The site on this ABM domain-containing protein offers a binder few large side chains to hold. It is a mostly helical surface, rich in alanine, with a few larger aliphatic residues and a scattering of polar and charged ones. The chemical problem is to bury a surface made largely of methyl groups while accommodating those charges.

The target sequence is: MGGAPLIAKMVLLTVRDDRRNELLALLEATRVASTREPGTLQWQLHDDSDDPTTLALYESFLNENAVEEHDRSAAAIALVAAFDDCLAAPPIVHLLHTRQTGT

The starting design, an 84-residue minibinder, is: MARRRRRRRRLSKREDREFKRLMRRIRKLIRKAAKVGDDNLVEFLEGFAKIMENNPDDFPIDAYEKLLEFIIELFNKRLKERSR

Structure prediction before any mutation:
């Protein structure tokens, strides 16, 4: 199996004001669990400087198997399952492959 | 950059009892996950428990209880030895 580019996700979450802390608790638990996943290379949560309802999540993975293992994890299952109750709109998800450069 | 360790603000006696009950419930769930060998679920639940312990000021106890009940329901089937 030849080497493939790293896989990333950029996720925008529009959070209900009265459910923000619940979702933040699940997000932080997922971040902590992700630090122990060997194929999850980055899992970073960002606040939007101008919009308190928006959180942005950047994830990167070694390969497709790593994505699948992360998606099957208890943390990811709980987080995704909470979206209907905690988000004001469906999440916006971009699945990305790292652009190959000259080196 | 400053890390803040938030202590609980003064909880009423009722709130303190409710929080202690919540922590016992999550520890019971952790034990169930450990018994079936689900290390991934154990690590998730331990992380969740730490978050609850460290952030009581800004997260009402009833919201923690609802979230824990959600988690219990979500993983109930995974914790059984066999599905029905």
């Amino acid at each position: 199996m030849g080497g493939a580019p790293l896989i990333a996700k950029m996720v925008l979450l529009t959070v209900r004001d009265d459910r923000r802390n619940e979702l933040l608790a699940l997000l932080e638990a997922t971040r902590v669990a992700s630090t122990r996943e060997p194929g999850t290379l980055q899992w970073q949560l960002h606040d939007d400087s101008d919009d308190p309802t928006t959180l942005a999540l950047y994830e990167s993975f070694l390969n497709e198997n790593a994505v699948e293992e992360h998606d099957r994890s208890a943390a990811a299952i709980a987080l995704v399952a909470a979206f209907d109750d905690c988000l004001a709109a469906p999440p916006i998800v971009h699945l990305l492959h790292t652009r190959q450069t000259g080196t | 950059m400053a890390r803040r360790r938030r202590r609980r603000r003064r909880l009423s006696k009722r709130e303190d009892r409710e929080f202690k009950r919540l922590m016992r419930r999550i520890r019971k769930l952790i034990r169930k996950a450990a018994k079936v060998g689900d290390d991934n679920l154990v690590e998730f639940l331990e992380g969740f428990a730490k978050i609850m312990e460290n952030n009581p000021d800004d997260f009402p106890i009833d919201a923690y209880e609802k979230l824990l009940e959600f988690i219990i329901e979500l993983f109930n089937k995974r914790l059984k030895e066999r599905s029905r």

All structures and outcomes here are computed, and none is measured in an experiment. Each round edits the best design so far, which we call the parent.

## Round 1: F44W

With F44W, predicted binding deteriorates sharply versus the parent. Phe44, on the binder's second helix, lies against target Leu26, Ala29, Ala74, Ala75 and Ala78. With tryptophan there, the binder can no longer be placed reliably. The larger indole probably does not fit the space among those alanines.

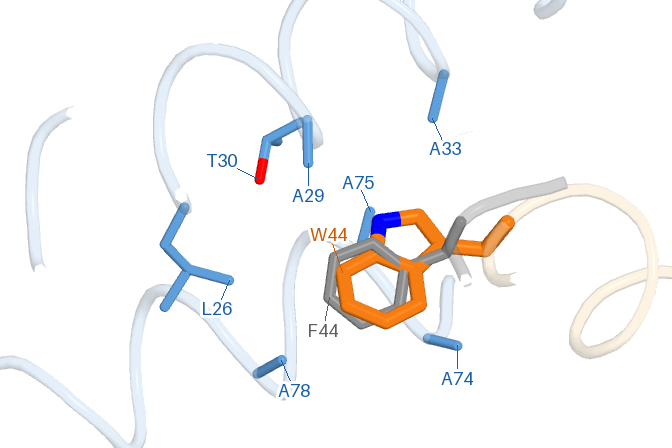
F44W, with the old side chain gray, the new one orange and target residues blue, including Leu26, Ala29, Ala74, Ala75 and Ala78. Here and below, any dashes link polar atoms that lie close in one sampled model; the text goes by what most predictions agree on, which may be fewer bonds.

## Round 2: D58F

D58F brings a steep decline from the parent in predicted affinity. The binder's Asp58 sits in a loop and only grazes target Asn21, yet the variant has no dependable docking. So slight a contact does not explain the loss, though the aspartate may help shape the loop.

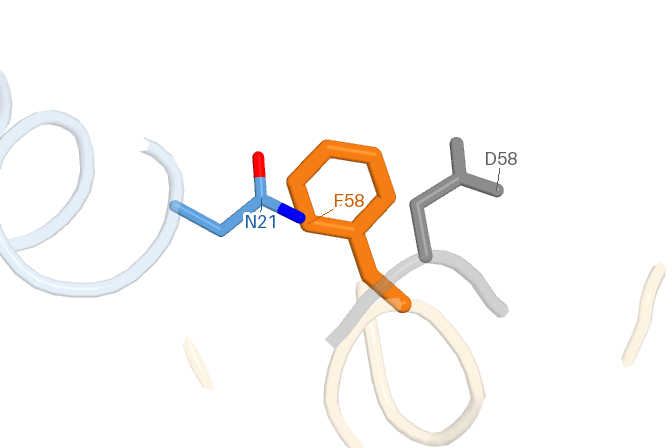
D58F beside target Asn21.

## Round 3: N40S

N40S is predicted to roughly preserve affinity, and is not carried forward. Asn40, on the binder's second helix, rests against target Ser73 and hydrogen-bonds to the backbone of target Ala74. Serine keeps the bond and gives up the packing, which therefore seems dispensable.

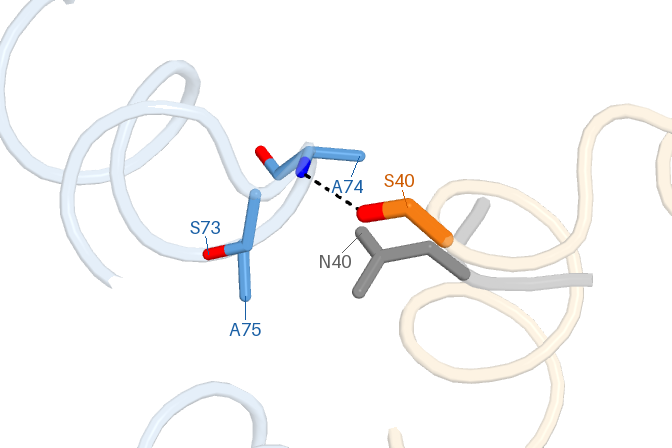
N40S with target Ser73, Ala74 and Ala75.

## Round 4: L41K

The modelled affinity with L41K trails the parent's by a wide margin. Leu41, also on the binder's second helix, covers target Ala74, whereas the lysine variant finds no convincing bound arrangement. A charge held near a methyl group would probably lose water without gaining a partner.

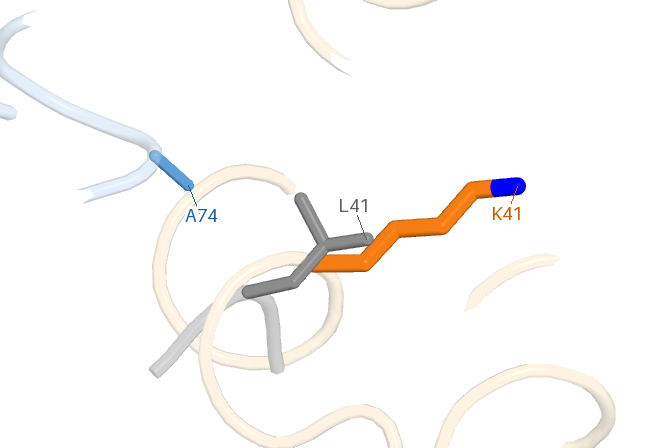
L41K, overlaid on the parent's pose, near target Ala74.

## Round 5: F70I

Predicted binding falls far below the parent's with F70I. Phe70, on the binder's third helix, spans target Ala81 and Ala82, and with isoleucine the complex becomes uncertain. Being hydrophobic is apparently not enough: a broad ring may cover adjacent methyl groups better than a short, branched chain.

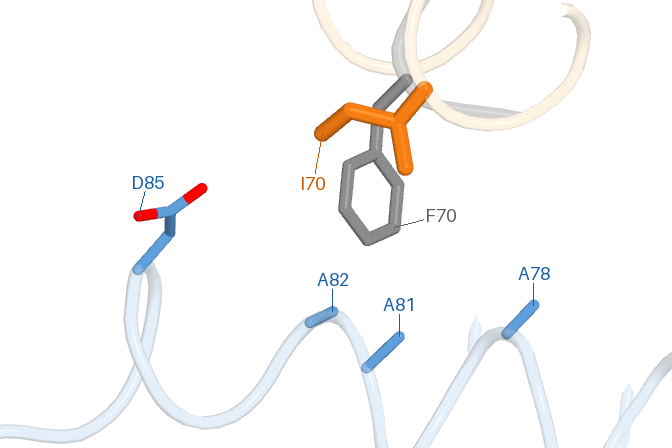
F70I, overlaid on the parent's pose, with target Ala78, Ala81, Ala82 and Asp85.

## Round 6: L41I and E43Q

Together, L41I and E43Q give a large decline in computed affinity. In the parent, Leu41 meets target Ala74 and Glu43 leans on target Arg36, but the variant cannot be positioned with confidence. Branching close to the helix backbone or losing a negative charge near the arginine could be responsible, and this round cannot separate them.

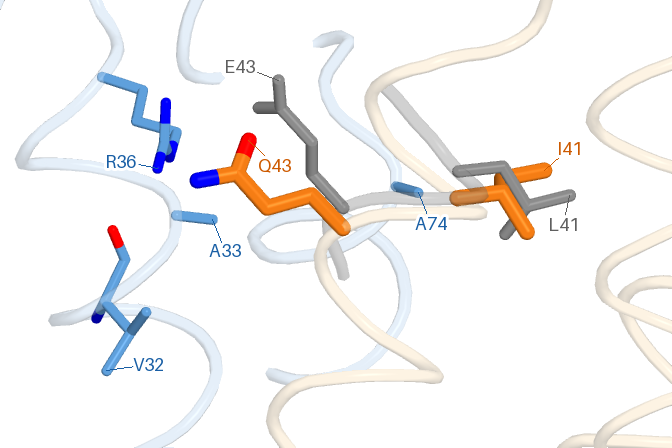
L41I and E43Q, overlaid on the parent's pose, with target Val32, Ala33, Arg36 and Ala74.

## Round 7: F59Y

F59Y is predicted to enhance affinity greatly, and the variant becomes the parent. In the binder's loop, Phe59 touches only target Asn21, while tyrosine also reaches target Leu24 and Ala25. Other binder residues join in: Phe48 meets target Ala29, Ala63 meets target Asn21, and Tyr64 meets target Ala25. The hydroxyl may suit this partly polar edge, letting the ring and its neighbors settle closer.

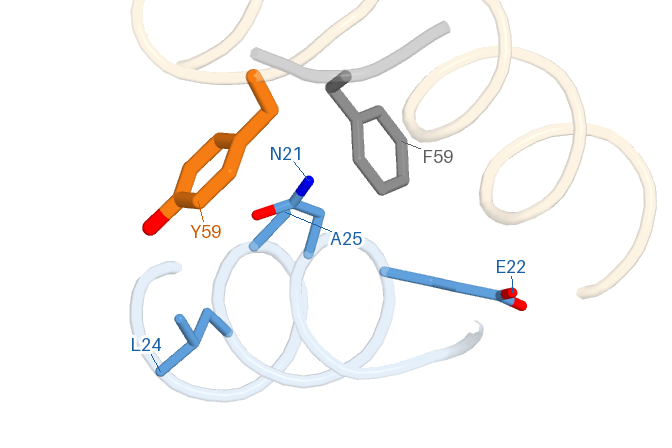
F59Y with target Asn21, Glu22, Leu24 and Ala25.

## Round 8: L41E

The expected affinity with L41E lags far behind the parent's. Where the binder's Leu41 covers target Ala74, glutamate leaves no trustworthy model of the complex. Both charges have now fared badly here, which suggests that the cost lies in burying a charge of either sign.

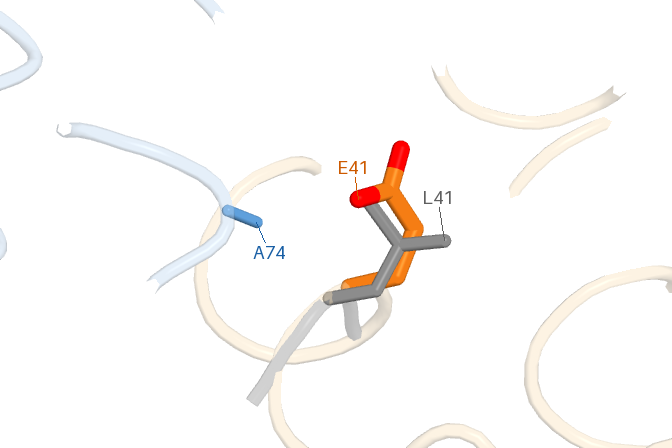
L41E, overlaid on the parent's pose, near target Ala74.

## Round 9: K66R

With K66R, predicted binding improves over the parent, and the edit is kept. Lys66, on the binder's third helix, lies near the like charge of target Arg19. Arginine has the same neighbor but adds a salt bridge to target Glu22. Its longer reach and broad guanidinium group plausibly account for the gain.

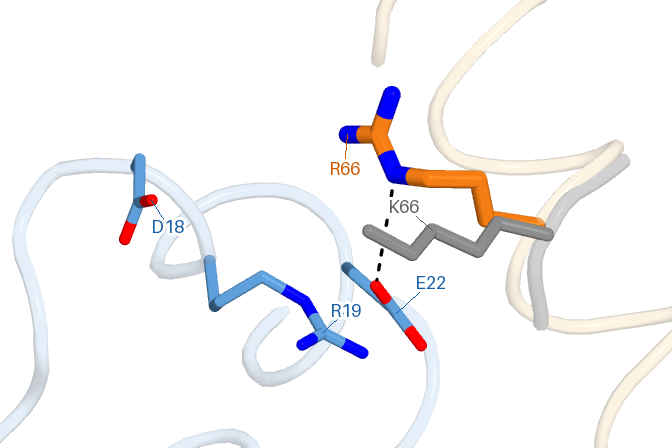
K66R with target Asp18, Arg19 and Glu22.

## Round 10: L67I

L67I causes a large drop from the parent in modelled affinity. From the binder's third helix, Leu67 contacts target Glu22, Ala25 and Leu26. Isoleucine loses the alanine, as does the binder's Tyr64. Since the two side chains are isomers, shape is the likely issue.

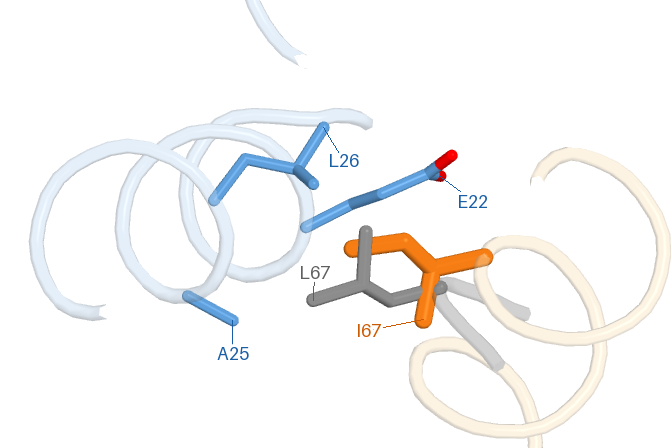
L67I with target Glu22, Ala25 and Leu26.

## Round 11: N40S and I51V

N40S with I51V is predicted to leave affinity about the same, so the parent stays. The binder's Ser40 again keeps the backbone hydrogen bond and releases target Ser73. Further along that helix, Val51 holds target Glu28 and Ala29 but, unlike isoleucine, misses target Val32. Binder Phe44 also loses target Ala29, while binder Glu46 gains a salt bridge to target Arg36, so the changes may cancel.

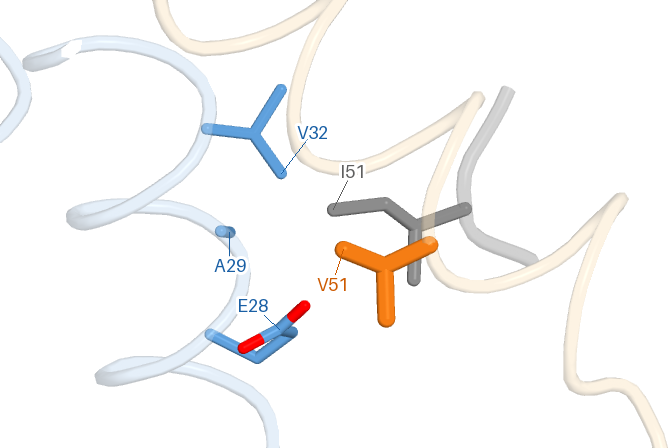
I51V with target Glu28, Ala29 and Val32.

## Round 12: R66L and F70E

The computed affinity with R66L and F70E falls far short of the parent's. The edits remove the arginine that pairs with target Glu22 and put a carboxylate in place of the ring over target Ala81 and Ala82. No reliable binding mode emerges. Round 5 makes the lost ring a suspect, but either edit could contribute.

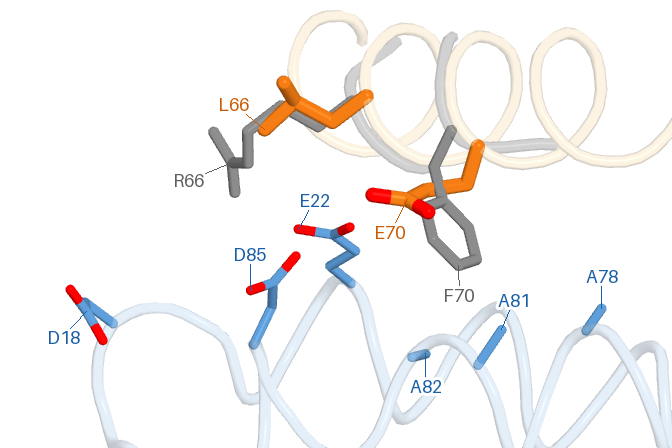
R66L and F70E, overlaid on the parent's pose, with target residues including Glu22, Ala81, Ala82 and Asp85.

## Round 13: G47D and Y59F

With G47D and Y59F, predicted binding holds about steady, and neither is adopted. Gly47, on the binder's second helix, hardly reaches target Arg36, whereas aspartate forms a salt bridge with it and touches target Val32. Binder Glu43 also pairs with that arginine, and binder Arg66 comes against target Arg19.

Meanwhile, Phe59 gives up target Leu24 and Ala25, and binder Phe48, Ile51 and Pro60 lose target Ala29, Val32 and Asn21, respectively. Given round 7, the aspartate may be offsetting the loss of tyrosine, although it is not tested alone.

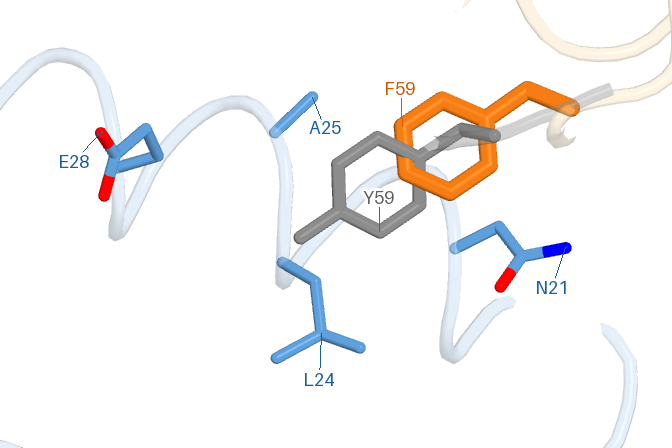
Y59F with target Asn21, Leu24, Ala25 and Glu28.

## Round 14: F75V

F75V produces a severe decline in predicted affinity. Phe75, on the binder's third helix, lies over target Ala74 and Ala78, and the valine variant has no well-defined placement. Valine is probably too short to fill the gap to those alanines.

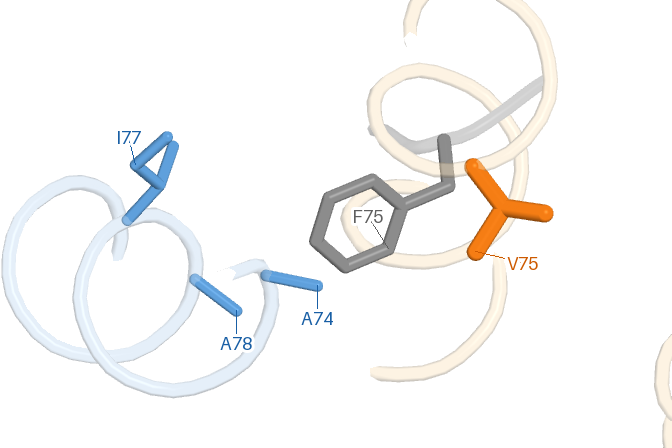
F75V with target Ala74, Ile77 and Ala78.

## Round 15: N55P and P56E

N55P and P56E together are predicted to enhance affinity, and both pass into the parent. Neither of these binder loop positions makes a consistent target contact before or after, so contacts do not explain the gain. Shifting the proline might favor a useful loop shape, but neither edit can be credited alone.

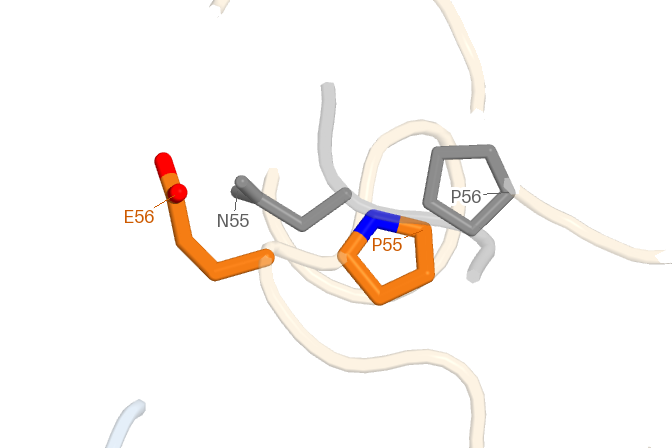
N55P and P56E, with no target residue close enough to draw.

## Round 16: F44H and P60L

The modelled affinity with F44H and P60L trails far behind the parent's. The binder's Phe44 sits among target Ala29, Ala74, Ala75 and Ala78, while its loop residue Pro60 just brushes target Asn21. The variant does not dock convincingly. A polar imidazole may suit the alanines poorly, or the loop may need its proline.

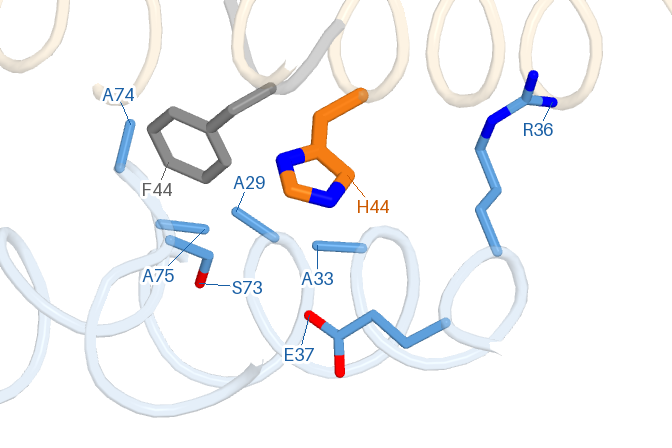
F44H with target residues including Ala29, Ala33, Ala74 and Ala75.

## Round 17: R10K

With R10K, predicted binding is essentially unchanged, and the parent stands. Neither side chain at this binder loop position engages the target steadily, and the charge is conserved, so there is probably little for the interface to feel.

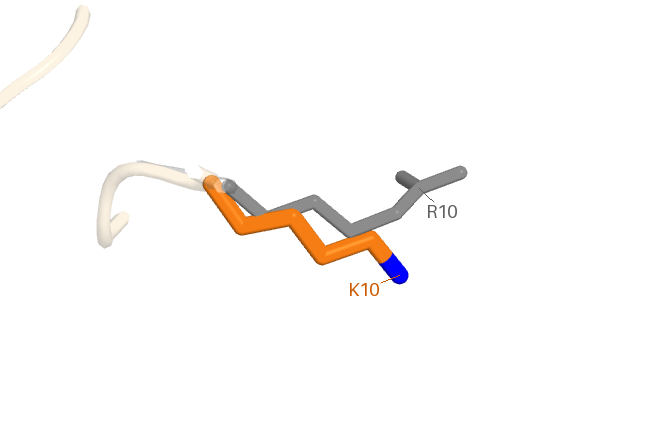
R10K, with no target residue close enough to draw.

## What this target wants

The best design overall carries N55P, P56E, F59Y and K66R: MARRRRRRRRLSKREDREFKRLMRRIRKLIRKAAKVGDDNLVEFLEGFAKIMENPEDDYPIDAYERLLEFIIELFNKRLKERSR

It is predicted to bind far better than the starting design, and its interface is modelled with confidence.

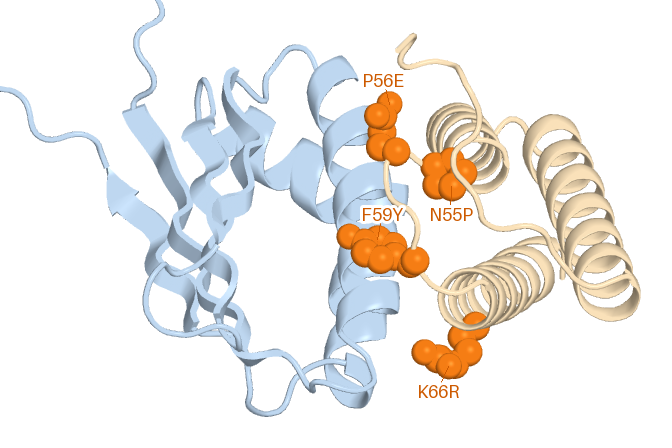
The final complex, with the target pale blue, the binder pale orange and the side chains that differ from the start as orange spheres.

The predictions favor broad nonpolar side chains over the target's alanines: phenylalanine at binder positions 44, 70 and 75, and leucine at 41 and 67. Around that core they favor the binder's Tyr59 against target Asn21, Leu24 and Ala25, its Arg66 paired with target Glu22, and Pro55 with Glu56 in its loop. At binder position 40, either asparagine or serine supplies the hydrogen bond to the backbone of target Ala74. An acidic partner for target Arg36 may help, though the evidence comes only from combined edits.

The predictions argue against a charge at binder position 41, a larger ring at 44, β-branched replacements at 67, 70 or 75, and phenylalanine in place of Asp58. In these models the core is sensitive to shape as well as polarity, and the gains come from its edges and the adjoining loop.